Student: The target is a bacterial CENP-V/GFA domain-containing protein: MSEDKKIKAGSCLCGAVKFEVAGPLREIIMCHCTMCQKSSGHHFAATAANTTDLHVSDSGSLKWFKSSEYAERGFCSSCGSSLFWRMHGRDTTSILMGSFDEDIKLPVSSHVFMGERKSYYTPDASIIGHDTYPKGS

The starting nanobody, numbered sequentially along its chain, is: QVQLQESGGGLVEAGGSLRLSCLGSGLKYPLFLRGWFRQAPGKEREFVASIFLHYDETNYADSVKGRFTISRDNAKNTVYLQMSSLKPEDTAVYYCAGEDIYYRTVWGQGTQVTVSS

Co-folded model of the target and the binder:
Amino acid sequence: MSEDKKIKAGSCLCGAVKFEVAGPLREIIMCHCTMCQKSSGHHFAATAANTTDLHVSDSGSLKWFKSSEYAERGFCSSCGSSLFWRMHGRDTTSILMGSFDEDIKLPVSSHVFMGERKSYYTPDASIIGHDTYPKGS
Amino acid sequence: QVQLQESGGGLVEAGGSLRLSCLGSGLKYPLFLRGWFRQAPGKEREFVASIFLHYDETNYADSVKGRFTISRDNAKNTVYLQMSSLKPEDTAVYYCAGEDIYYRTVWGQGTQVTVSS
Repeated sequence: MSEDKKIKAGSCLCGAVKFEVAGPLREIIMCHCTMCQKSSGHHFAATAANTTDLHVSDSGSLKWFKSSEYAERGFCSSCGSSLFWRMHGRDTTSILMGSFDEDIKLPVSSHVFMGERKSYYTPDASIIGHDTYPKGS
Repeated sequence: QVQLQESGGGLVEAGGSLRLSCLGSGLKYPLFLRGWFRQAPGKEREFVASIFLHYDETNYADSVKGRFTISRDNAKNTVYLQMSSLKPEDTAVYYCAGEDIYYRTVWGQGTQVTVSS
């Protein structure tokens, strides 16, 4: 059975922001950048979906923080949960893996911004890591 | 000290074309993402286009898709914006910008583009 055919649901901690994804998900990227550390309290794992496949419902709790001139981070203003990341002009939205309600069976493809990693943890050495962002394929 | 410098702005008739250039020099940290923003009188600065310096992804605001093309020449440390099918609403000061590995934005001083009807 194709994972692409299943609707995958997620939410923030308090449930005020809910979402569903109906479509393919990108393999997981682990981001160790300083902004991801500060926004999550560690580093974070994210997949991505076509933005048109991502359907969010909330009562005004979803807010977007302009984390740079090029990108925004979506979070729940009621409970503080970090949920999304998006770049201006890009057709996809990144979804933090911790926000899904079920265990999503996706492989981790890489670690990015490893040059900003803190020493208190050691990532899986069998997965490719980049000091910054990977070069084009 | 100016670390990003725009050039190529000017006055052009509607339907015309311009190519903007953004030269980088003396940068404190490597950039990984560069792009263009614009600000029309009385409006907030808005995103126009971006390009990653180390792989082939470009992104565009909906208002310029199909008319503008961003490109790069890494050997010259230069990013270009080819603007075609220009409209009076494209009139603005165009700023190039880069994001460094510490997520700080480096801005140019801007170049005026004026599109006459």

How does it sit?

Tutor: Binder L33, F37, F47, S50 and E99 surround target Y70, which hydrogen-bonds to the backbone of binder G35 and A97. CDR2 lies along target M87, G89, R90 and the Y133 to G136 tail, while Y103 in CDR3 rests on target C33, M35 and F113. All structures and effects here come from comparing predicted complexes, not from measurement.

Student: The first step combines R34F and F52E. Binder R34 grazes target Y70, and F52 lies against M87 and Y133. What happens?

Tutor: The variant underperforms in silico, with no reliable pose. A charge may suit that greasy patch poorly, but either mutation could be responsible.

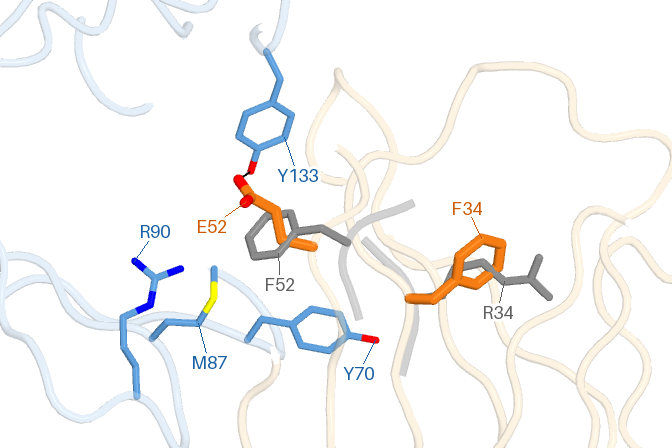
F52E and R34F near target Y70, M87 and Y133, with old side chains gray, new ones orange and the target blue. Each close-up shows one of several predicted models, with close polar atoms joined by dashes; the description keeps to bonds found in a majority of the models.

Student: What about L33Y with Y103V? The leucine touches target Y70, and the tyrosine covers C33, M35 and F113.

Tutor: Predicted affinity decreases sharply, and the placement becomes uncertain. Valine may be too short for that patch, or tyrosine too bulky beside Y70.

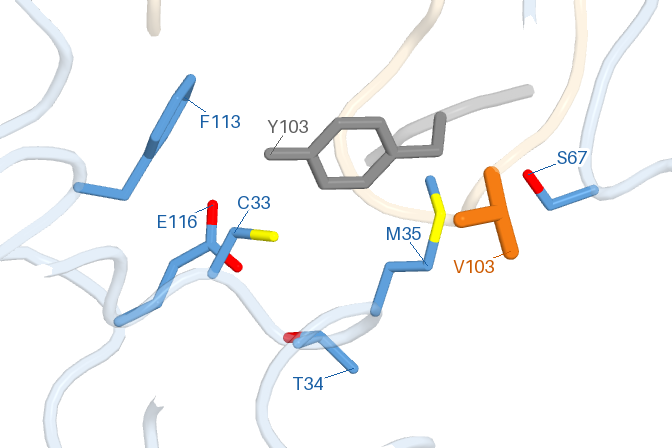
Y103V beside target C33, M35 and F113.

Student: And Y103I, at the same patch, with T105V, where threonine meets target E69?

Tutor: The modelled interaction gets much weaker, leaving no trustworthy pose. Isoleucine lacks the ring's broad face and valine lacks threonine's hydroxyl; either loss might matter.

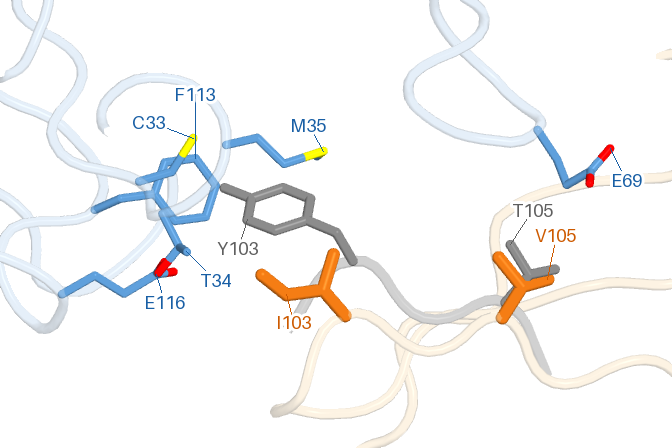
Y103I and T105V overlaid on the earlier pose, near target M35, E69 and F113.

Student: Suppose we try R34M alone, at the CDR1 arginine that grazes target Y70.

Tutor: That is predicted to boost binding, and it becomes the best design so far. Methionine also only brushes Y70, so contacts don't explain the gain. An uncharged side chain may sit better within the nanobody.

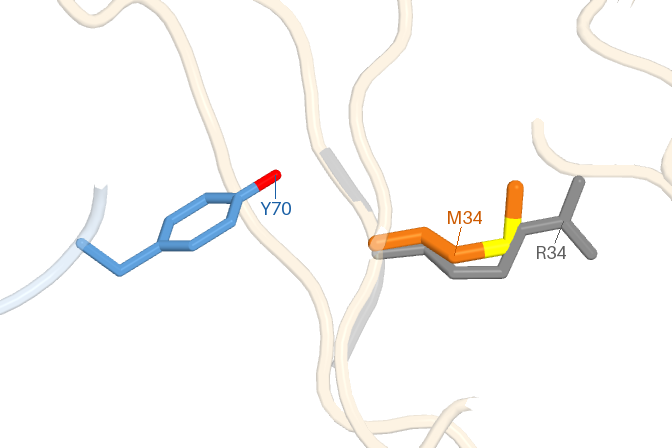
R34M near target Y70.

Student: Keeping M34, we add S50T and Y103L. Binder S50 adjoins target Y70, and Y103 covers the M35 patch.

Tutor: A large decrease in predicted affinity follows, without a dependable pose. Leucine may be a poor stand-in for the ring, though threonine's extra methyl could also crowd Y70.

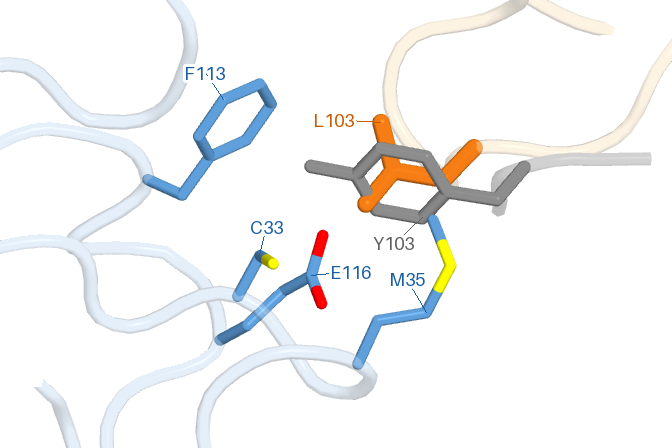
Y103L against target C33, M35 and F113.

Student: How do G35W and N59E fare? Binder G35 hydrogen-bonds to target Y70 through its backbone, and N59 lies on G89 and R90.

Tutor: They are expected to reduce affinity greatly, and the complex has no convincing arrangement. Tryptophan could take the space Y70 needs, though glutamate may contribute.

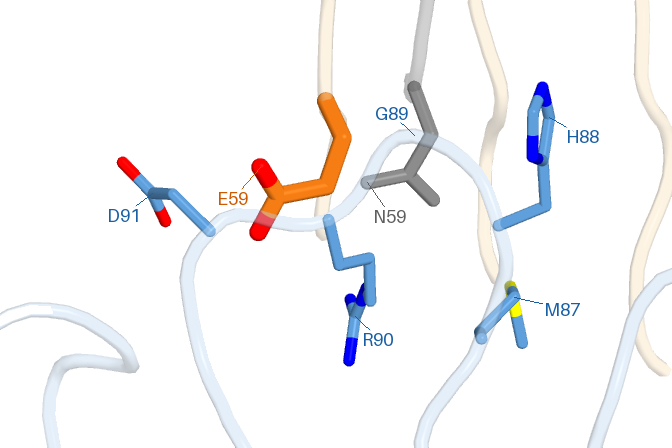
N59E beside target G89, R90 and D91.

Student: What of G35A with S50R, both at small residues bordering target Y70?

Tutor: This pair underperforms badly in silico and yields no credible pose. Both add bulk around Y70, so crowding is a plausible cause.

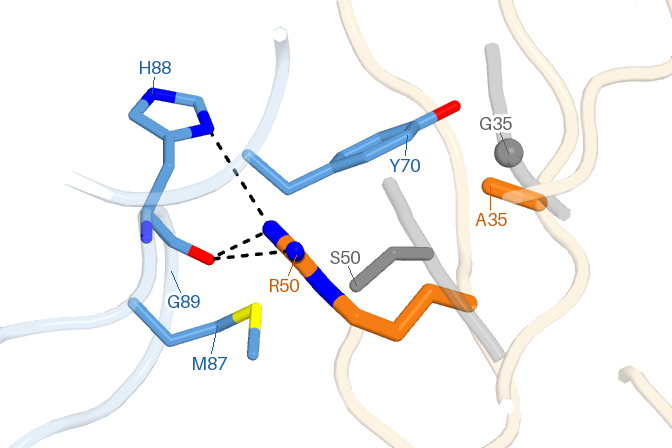
S50R and G35A around target Y70, M87 and H88.

Student: Now L33V and N59E. Binder L33 currently touches target Y70 and M87, and N59 touches G89 and R90.

Tutor: The modelled interaction gets far weaker, with the pose unresolved. Valine shortens a hydrophobic contact, while glutamate puts a negative charge near target D91 as well as R90. Their effects can't be separated.

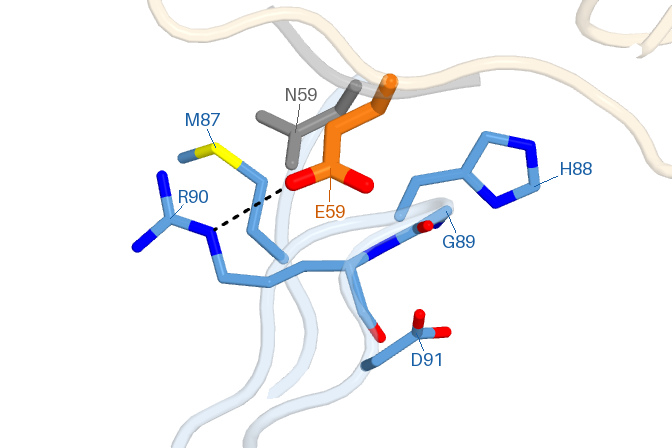
N59E alongside target G89, R90 and D91.

Student: Then comes H54S with Y103F. In the best design so far, H54 leans on target Y133 and Y103 on C33, M35 and F113.

Tutor: Predicted affinity increases, and both mutations carry forward. S54 hydrogen-bonds to the backbone of target P134 and makes a backbone-to-backbone bond with G136. F103 keeps the tyrosine's contacts, and binder F32 now reaches F113. Serine may fit the tail better, and the tyrosine's hydroxyl seems dispensable, but neither mutation can take the credit alone.

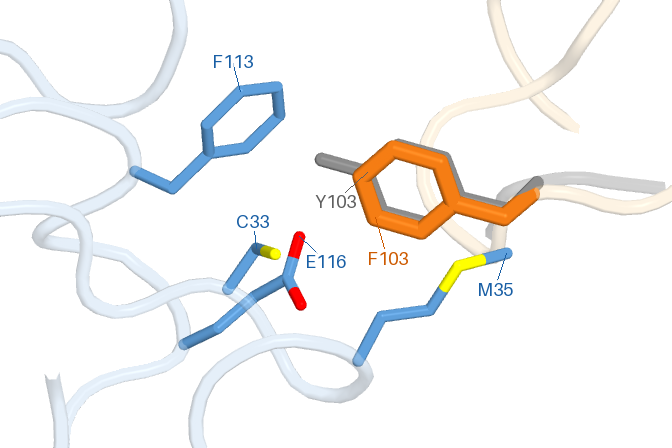
Y103F against target C33, M35 and F113.

Student: What do Y55V and N59R do? Binder Y55 rests on target Y133, and N59 on G89 and R90.

Tutor: They are predicted to diminish binding severely, and no clear pose emerges. Valine gives up an aromatic contact, and arginine might be repelled by R90.

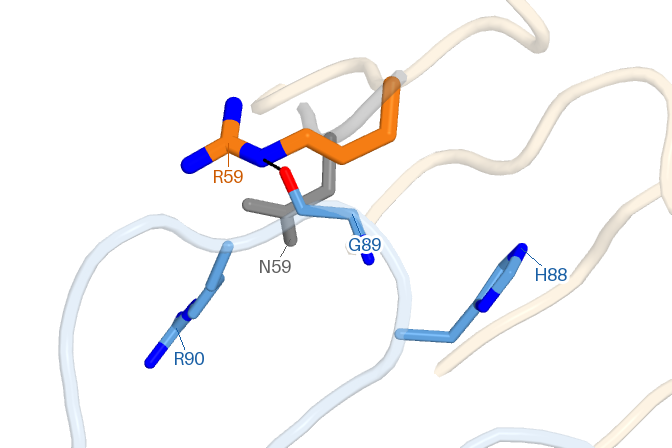
N59R near target H88, G89 and R90.

Student: And F103R alone, replacing the ring on target C33, M35 and F113?

Tutor: Predicted affinity is essentially unchanged, so F103 stays. Arginine covers the same residues and adds a salt bridge to target E116, while binder F32 loses F113. These changes may cancel. Arginine's long chain and flat end can apparently substitute for a ring.

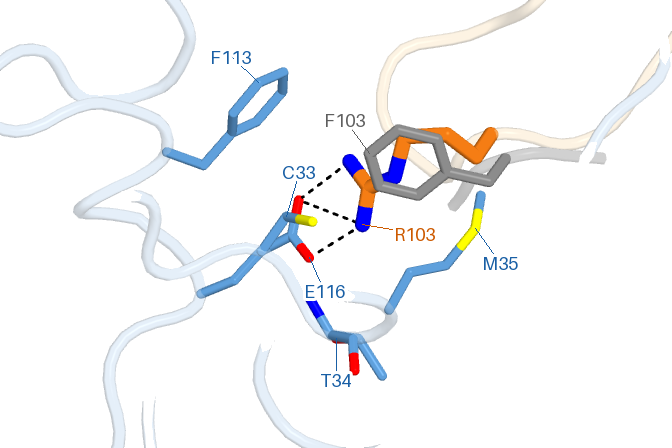
F103R with target M35, F113 and E116.

Student: How about just Y55L, at the CDR2 tyrosine on target Y133?

Tutor: It underperforms in silico. Leucine touches Y133, P134 and K135, so the wider contact doesn't explain the result. An aromatic ring may simply pair better with Y133.

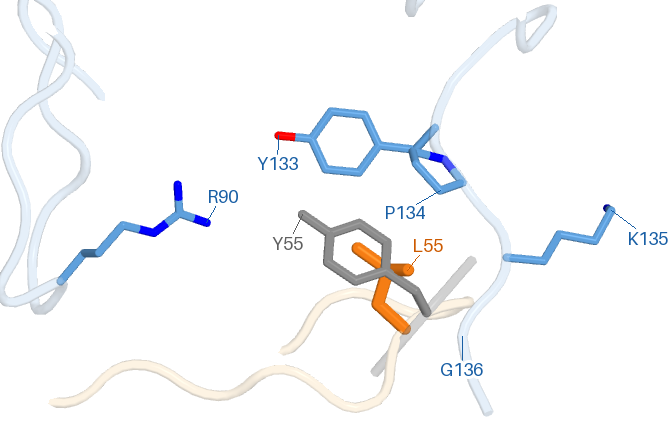
Y55L beside target Y133, P134 and K135.

Student: Take N59D with F103K, changing the residues on target G89 and R90 and on the M35 patch.

Tutor: Predicted affinity decreases steeply, with no firm placement. Lysine lacks the flat group that tyrosine, phenylalanine and arginine share. Aspartate is also suspect, since every variant with a charge at 59 has underperformed, though always with a second mutation.

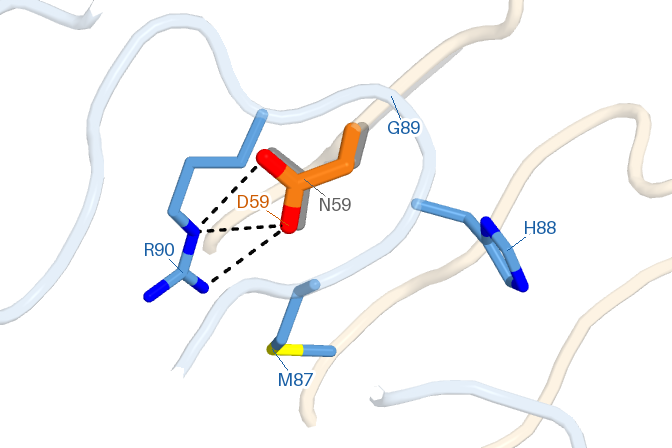
N59D next to target G89 and R90.

Student: What does E57L do? That binder glutamate forms a salt bridge with target R90.

Tutor: It is expected to reduce affinity. Leucine still lies against R90 but cannot pair with its charge, which probably accounts for the loss.

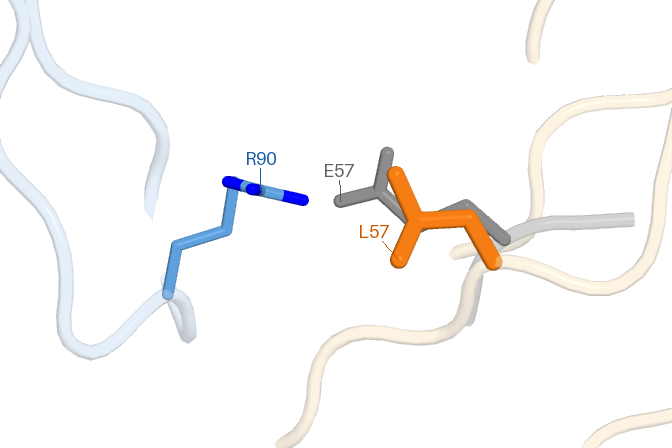
E57L facing target R90.

Student: And G35W by itself, where the glycine backbone bonds to target Y70?

Tutor: The modelled interaction gets much weaker, and the pose is unreliable. This mutation alone is therefore enough, probably because tryptophan fills the space Y70 occupies.

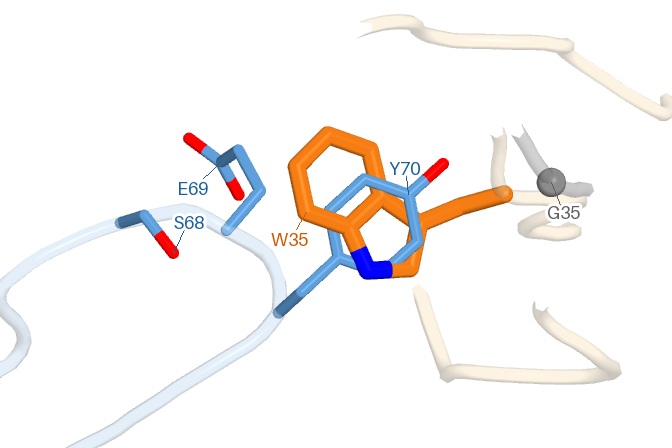
G35W overlaid on the earlier pose, near target S68, E69 and Y70.

Student: Another step pairs F32I with Y102R. Binder F32 touches target F113 and Y133, while Y102 has no lasting target contact.

Tutor: The pair outperforms the best design so far in silico, so both are kept. I32 retains F113 but leaves Y133, and R102 finds no stable partner. The contacts don't reveal why it helps, or which mutation matters.

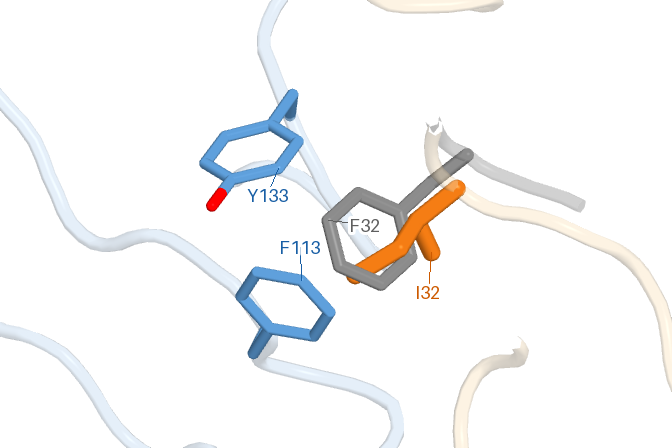
F32I near target F113 and Y133.

Student: What about S50N and S54P? Binder S50 borders target Y70, and S54 hydrogen-bonds to P134 and G136.

Tutor: They are predicted to diminish binding. N50 still touches Y70, but P54 rests on Y133 without serine's hydrogen bonds, and binder Y55 loses Y133. Proline has neither a hydroxyl nor a backbone NH, making it the likelier cause, though N50 may contribute.

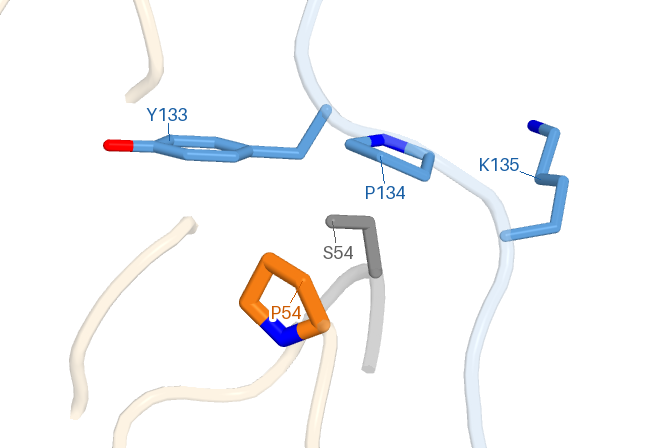
S54P beside target Y133, P134 and K135.

Student: Which design comes out best overall?

Tutor: The one carrying F32I, R34M, H54S, Y102R and Y103F. It far outperforms the start in silico, with a moderately confident interface: QVQLQESGGGLVEAGGSLRLSCLGSGLKYPLILMGWFRQAPGKEREFVASIFLSYDETNYADSVKGRFTISRDNAKNTVYLQMSSLKPEDTAVYYCAGEDIRFRTVWGQGTQVTVSS

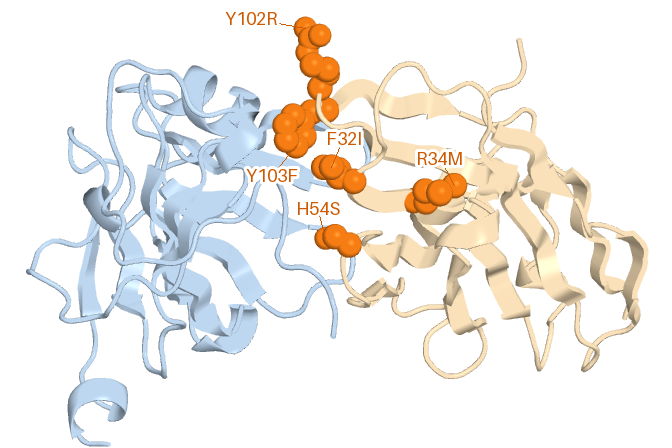
The final complex, with the target pale blue, the binder pale orange and side chains that differ from the start as orange spheres.

Student: So what does this target want from a binder?

Tutor: The predictions favor an uncrowded pocket for target Y70, with binder G35 and S50 kept small and L33, F37 and F47 lining it. Neighboring position 34 does better with methionine than arginine. For the target's C33, M35 and F113 patch, they favor a broad, flat group at 103, either an aromatic ring or arginine.

In CDR2, they favor Y55 on target Y133 and the acidic E57 opposite R90. The best design also has F52 on M87, a hydrogen-bonding S54 at the tail and a neutral N59 on G89 and R90, although those positions vary only in paired mutations.

The clearest things to avoid, by prediction, are tryptophan at 35 and leucine at 55 or 57. Paired mutations more tentatively argue against branched aliphatic residues or lysine at 103, proline at 54, and charges at 52 or 59.